Nanobody variants against the DNA repair protein RecO

The target, RecO: MMAKAEGIIIRTTDYGETNKIVTLYTKEFGKIGLMARGAKKPKNTLSAVSHVLFYGLCLFSKGRGLGTLYQAETLNSFRTIREDIEKMGYAALILELTDRLTEEGQPTQGVFNLLRDILLLIEKGTDPAVLAAIYAMKMMPFAGISPELNKCVHCGNQHITYSFSISGGGFLCPNCQHTDEYALQLSPGVQKLLPIIKAVPLERLGKVSLKPKTIGEIESIIYAYYEQNAGIKLRSRHFLEQLSKFRTK

The starting nanobody: EVQLVESGGGLVQPGGSLRLSCAASGFFNISRFSIGWVRRAPGKGEELVARLKAAVGSTYYADSVKGRFTISADISKNTAYLQMNSLRVEDTAVYYCARVKLVSSSDYGLGIWGQGTLVTVSS

Predicted starting complex, target first:
């Protein structure tokens, strides 16, 4: 069955000498696998579009199993992202997380729009580390690991000060700290920011700059939370950590 | 302090039905965490039968049970259910309620889990 949809290529795999298999995340049909025939040939029209981070309108066959990509028209090239290795690293992290949290053939309401809008904001110059943290926090319900950030996860009471219990899945008040000896002590800024990052609508996000120590602490919490509560380790996170070490040398 | 307590197992004839319940307590809140059912048959490994992410309404079913089993939840009681219809002898197993850590659509990990409830399908 022929179909047309707005989509983002989140993964590619070489297939033989001349072809690629692309994983397309679509607005209407969710995540789908497509054969891109001849995509590795320089003169083939699919070679220019069969890449990770492609965003555009795609014409393809749809059925059980692997479909076929016939045509693709670019809607945004993400040139600014592609020309900056740090922005590309964060885009790759966002795409990897999307791939891990979505199931083939099952459209998930709101995920495509969130993915598209996050990438567009990175392209426009908003801080990619902050945007990746926002995306990761907003995707936690789709991982089945929504954190409690409005009250103590153990007793349900509100407090002024919390630690963060990764195993408990949220904030832990001083009276309940005995329930998790490994609860993380939070800087006051991070305690305030975590619920904001989870809840902020993207259209209300202005120019945002966080100190490196603050965003580093937030990232540490987010990705430890994914690992311990969802069993998700992200290869792109390791790449960004290695890139940071290389740049400081 | 975190407990998952299964109930509803028993002996049933092929073609019959059972409903399993999993009551969660402590930190575990099924409105925020992914919960599922894993079974172990004698001499066989474990199989993830069904999983629910209640916050987003997402379900997963093993191919062996699709169309016959339904996972659901009552958020107000912090309880998940597995409705098992058209039961077969090969469904005989100990069924465990567990926190399911999603690695991929075909790959999973487990957090805490309960003590299990035995389902026997036999004529």

The site centres on a RecO stretch from P141 to E148 that runs from helix into loop. Around it lie target residues V153, H154, G168 and G169, and two largely helical patches, D99 to E103 and Y225 to G231. The nanobody meets this surface with its three binding loops, CDR1, CDR2 and CDR3. Numbering is sequential along each chain and follows no antibody scheme.

All structures and outcomes here are computed, and none has been confirmed by experiment. Each round mutates the template, the best nanobody so far.

1. Should F33->L/R99->W be avoided, given that binder F33 in CDR1 rests against target I145 and binder R99 in CDR3 hydrogen-bonds to target N229? Yes, predicted binding drops, and the template stays. No reliable pose emerges. Losing the aromatic ring or the hydrogen bond could be responsible, but this round cannot separate them.

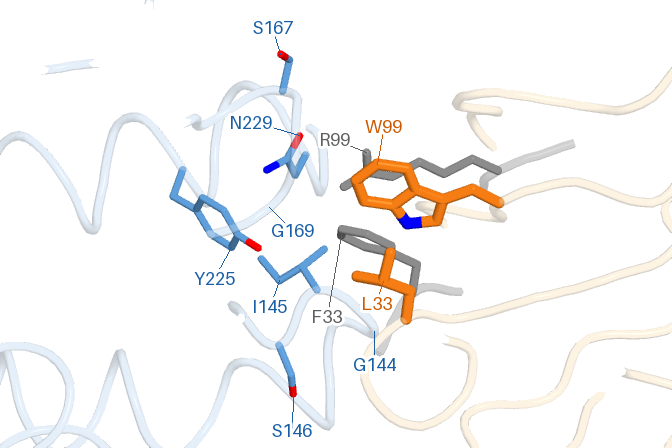
F33->L/R99->W near target I145, G169 and N229, with old side chains gray, new ones orange and target residues blue. Throughout, dashed lines are the polar contacts of just the one model drawn; the discussion ignores those that don't recur across predictions.

2. Binder K101 in CDR3 hydrogen-bonds to the backbone of target Q228 and lies along N229 and A230. Does K101->I leave binding intact? No, it impairs predicted binding and is dropped. The variant has no dependable pose, but isoleucine's side chain cannot donate a hydrogen bond, which may explain the loss.

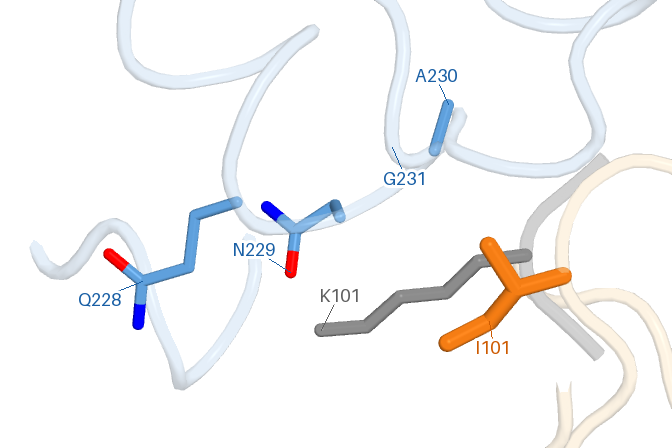
K101->I beside target Q228, N229 and A230.

3. Is S104->R, at a CDR3 position with no steady target contact, likely to gain or lose affinity? It is predicted to gain, and the variant becomes the template. The arginine sits near target R11, K31 and R100, all positive like itself, while binder L102 loses its backbone hydrogen bond with target A230. These contacts do not explain the improvement.

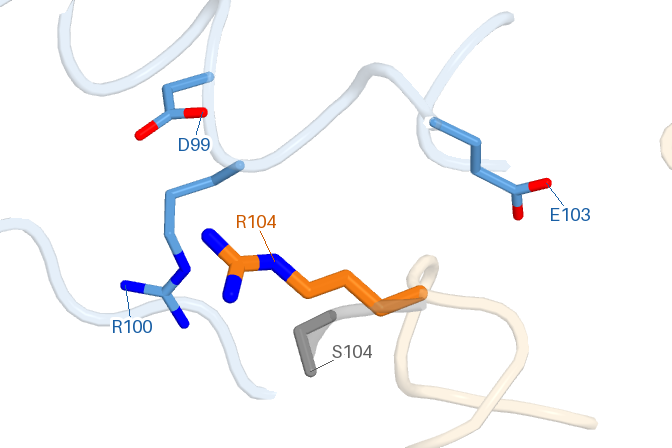
S104->R near target D99, R100 and E103.

4. Binder F33 leans on target I145, while binder S105 in CDR3 only grazes target E103. Is F33->T/S105->V good or bad for binding? Very bad in the prediction, so neither mutation is kept. No convincing pose forms. Threonine may be too small and polar to replace the ring, though the valine could contribute.

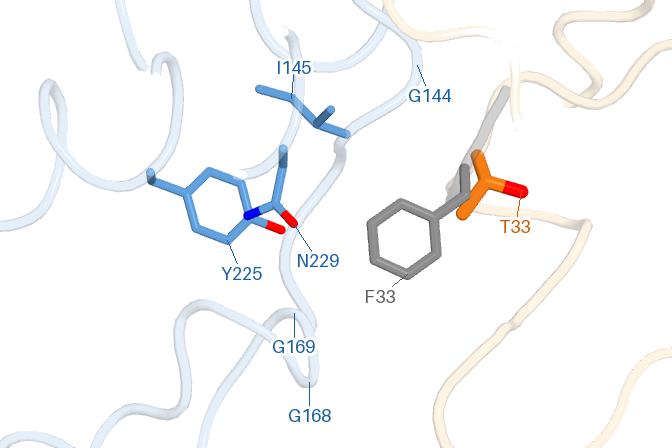
F33->T near target I145, G169 and N229.

5. What would S105->H alone do to binding strength, with the serine just brushing target E103? Probably nothing: the prediction hardly moves, and the template stays. Histidine finds no lasting partner, and binder R104 no longer sits near target R100. The side chain at 105 seems to contribute little.

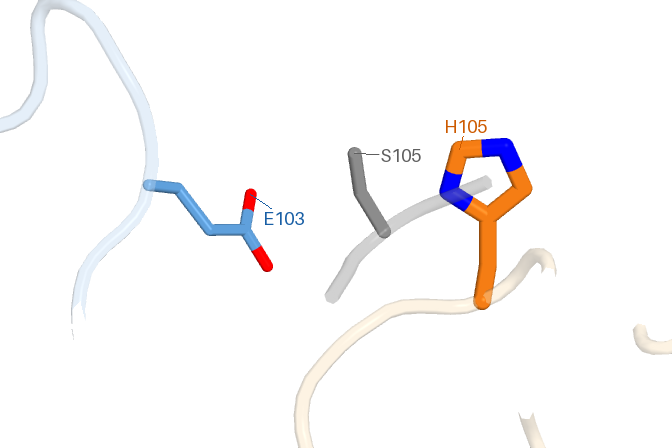
S105->H beside target E103.

6. Binder V56 in CDR2 nestles against target P141 and F142, and binder K101 now touches only target A230. Should V56->I/K101->I be avoided? Not necessarily; the pair is predicted to be neutral, though it is not carried forward. Both isoleucines preserve the existing contacts. Unlike in round 2, K101 has no hydrogen bond to lose, which may make it replaceable, although the mutations could also offset each other.

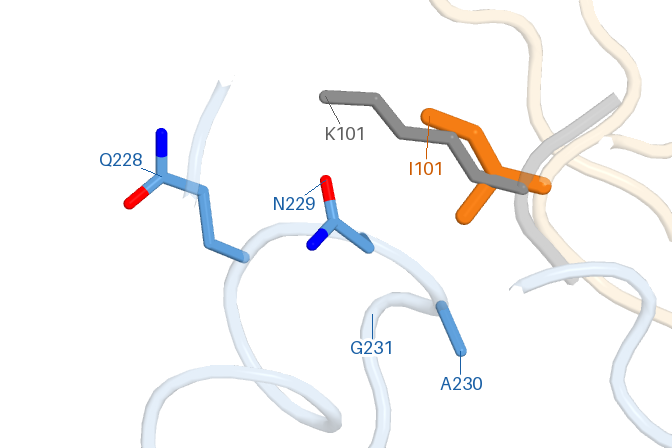
K101->I alongside target Q228 to G231.

7. Binder R32 in CDR1 pairs its backbone with target I145 and S146, also hydrogen-bonds to the backbones of S146 and G169, and lies against S146 and E148. Binder V103 in CDR3 touches target L101 and A143. Does R32->D/V103->Y leave binding intact? No, predicted binding falls sharply, and the pair is discarded. There is no trustworthy pose to inspect. Aspartate lacks arginine's reach and may repel target E148, while tyrosine may be too bulky.

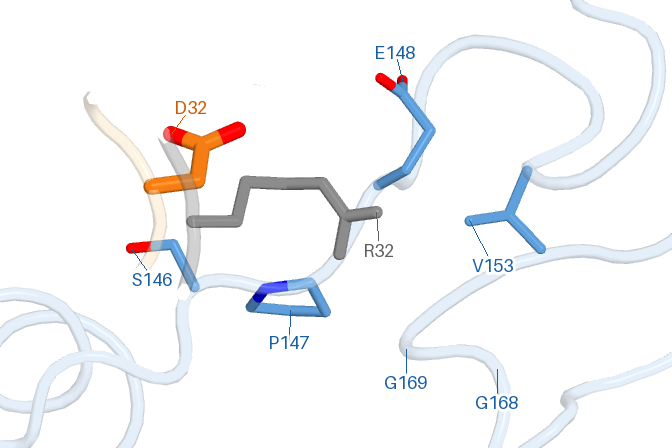
R32->D near target S146, E148 and G169.

8. Binder S34 in CDR1 shares a backbone hydrogen bond with target G144. Is the S34->N variant likely to gain or lose affinity? It is predicted to lose a great deal, so serine stays. The complex cannot be placed with confidence. With the backbones so close, there may be no room for a larger side chain.

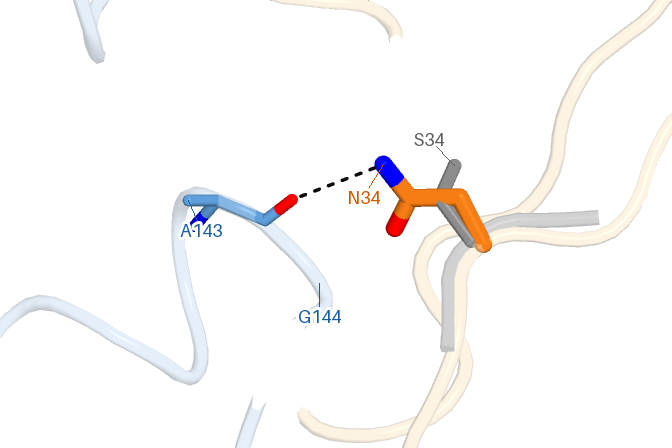
S34->N beside target A143 and G144.

9. Good or bad for binding: F33->Q, which replaces the ring against target I145? Bad, by a large predicted margin, and the template is unchanged. Again no reliable pose appears. This single mutation suggests that a flexible polar side chain cannot supply the nonpolar surface needed here.

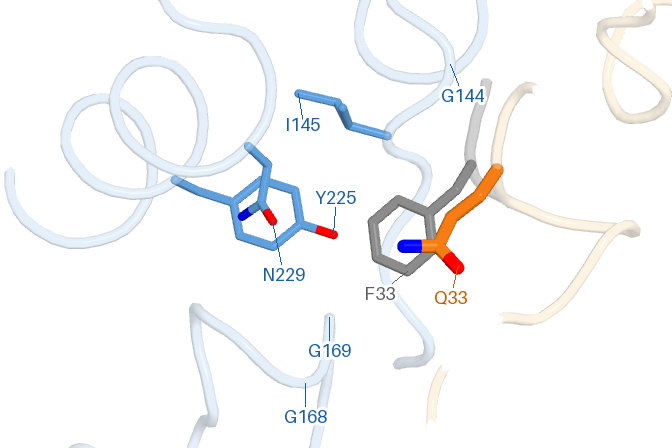
F33->Q near target I145, G169 and Y225.

10. Binder V103 sits against target L101 and A143. What, if anything, should V103->M do to binding? Probably nothing; the computed result is about the same, and valine is retained. Methionine gives up those contacts and merely skims target R100, suggesting that the valine's packing is dispensable.

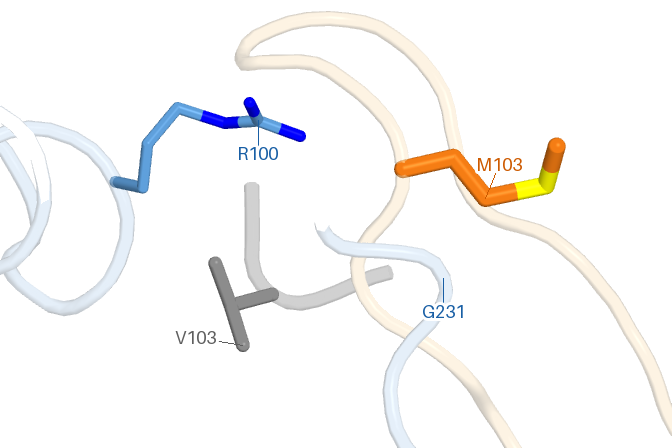
V103->M near target R100 and G231, with the old binder laid onto the new pose.

11. Should F33->W be avoided, considering that the phenylalanine already contacts target I145? No, it boosts predicted binding and enters the template. Tryptophan keeps that contact and also reaches target G169 and N229, while binder R104 is no longer close to target K31. A broader ring probably fills this space better, consistent with the poorer variants carrying leucine, threonine or glutamine.

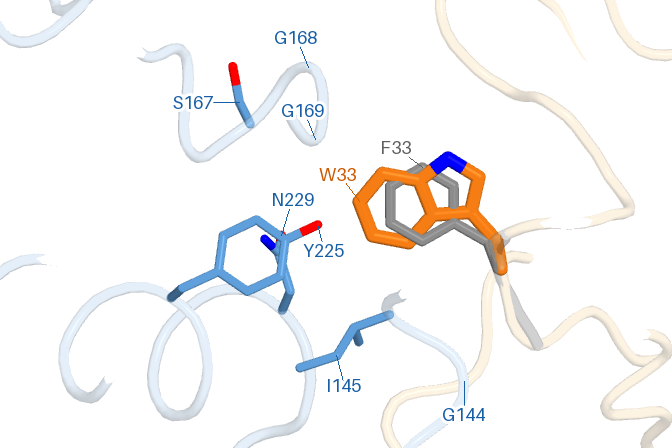
F33->W among target I145, G169, Y225 and N229.

12. Binder R32 still hydrogen-bonds to target I145, S146 and G169, whereas binder R104 now lacks a steady contact. Does R32->L/R104->D leave binding intact? No, modelled binding weakens, and both arginines stay. Leucine still touches target S146 and E148 but loses the hydrogen bonds, and aspartate finds no partner. Binder W33 gains a hydrogen bond to the backbone of target S146, while binder K53 loses contact with target A143. The missing bonds at 32 are a plausible cause, but neither mutation is tested alone.

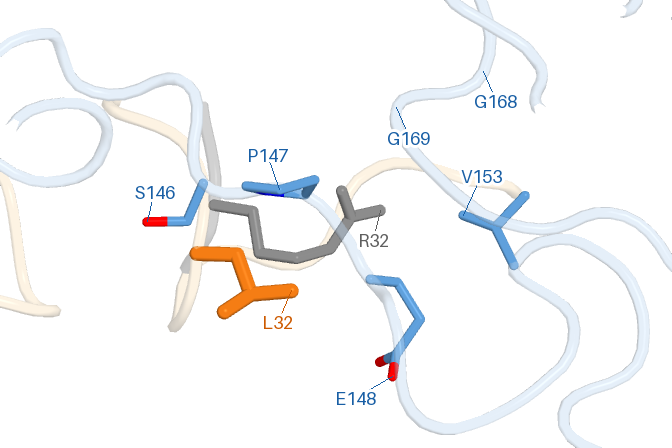
R32->L near target S146, E148 and G169.

13. With binder V56 resting on target P141 and F142, is V56->L likely to gain or lose affinity? A large loss is predicted, and the mutation is set aside. Leucine touches the same two residues, though binder K53 again loses target A143. The contacts hardly account for so large a drop. Shape may matter, since valine and the isoleucine tolerated in round 6 both branch nearer the backbone than leucine does.

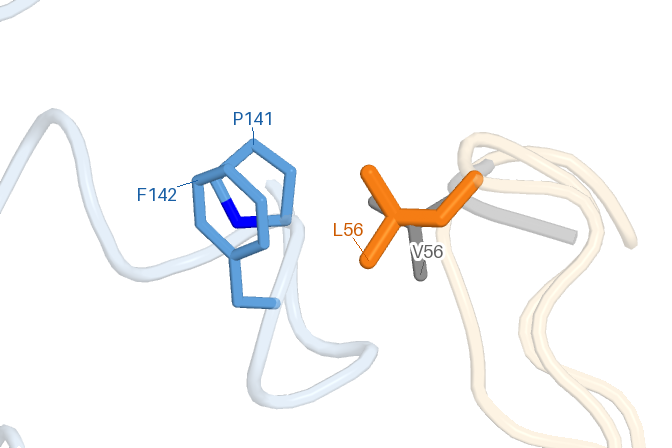
V56->L beside target P141 and F142.

14. Binder K53 in CDR2 hydrogen-bonds to the backbone of target F142 and lies along F142 to G144, while binder L102 in CDR3 scarcely reaches target A230. Is K53->I/L102->G good or bad for binding? Good, with a large predicted gain, and both mutations join the template. Isoleucine touches target G144, and glycine forms a backbone hydrogen bond with target A230. Binder V103 regains contact with target L101 and A143, binder R104 again nears target K31, and binder R51 loses its salt bridge to target E103. Glycine's flexibility may let CDR3 settle closer, but the credit cannot be assigned to either mutation.

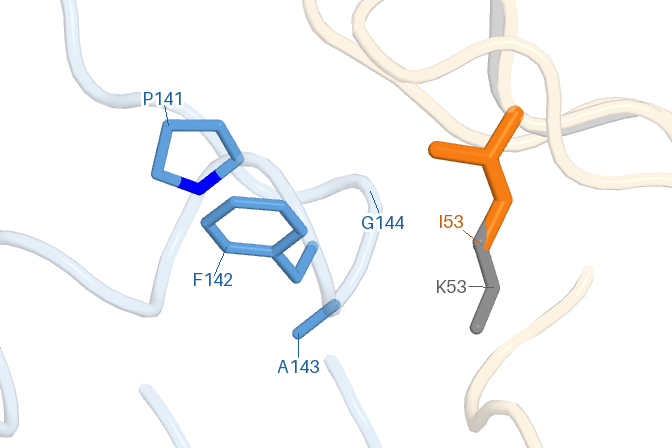
K53->I beside target P141 to G144.

The best design overall carries F33->W/K53->I/L102->G/S104->R. Its interface is modelled with confidence, and its predicted binding is far better than that of the starting nanobody.

Its sequence: EVQLVESGGGLVQPGGSLRLSCAASGFFNISRWSIGWVRRAPGKGEELVARLIAAVGSTYYADSVKGRFTISADISKNTAYLQMNSLRVEDTAVYYCARVKGVRSSDYGLGIWGQGTLVTVSS

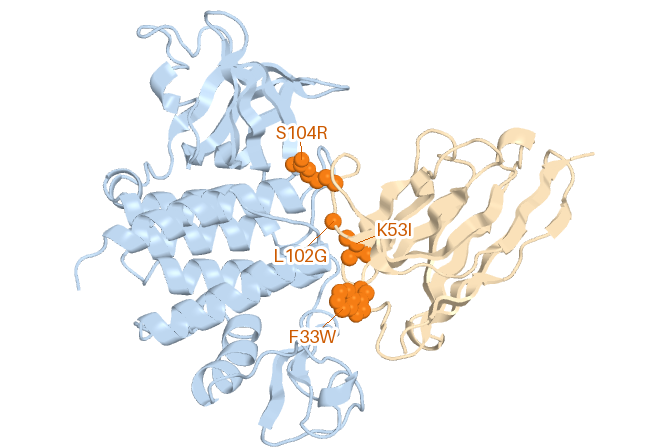
The whole final complex, with RecO pale blue, the nanobody pale orange and side chains that differ from the start as orange spheres.

What does RecO want from a binder? The predictions favor a CDR1 that pairs its backbone with target G144 to S146, with a long hydrogen-bonding arginine at binder position 32, a broad aromatic tryptophan at 33 and a small serine at 34. In CDR2 they favor valine at 56 against target P141 and F142, with isoleucine apparently tolerated. Binder I53 and G102 are favored as a pair, and R104 helps for reasons that remain unclear. Binder R99 and K101 supply hydrogen bonds to target N229 and Q228, while binder positions 103 and 105 allow some variation.

The predictions argue against smaller nonaromatic residues at binder position 33, asparagine at 34 and leucine at 56. They also suggest caution in replacing R32 or R99, each tested only in pairs, or K101 wherever it bonds to the target's backbone.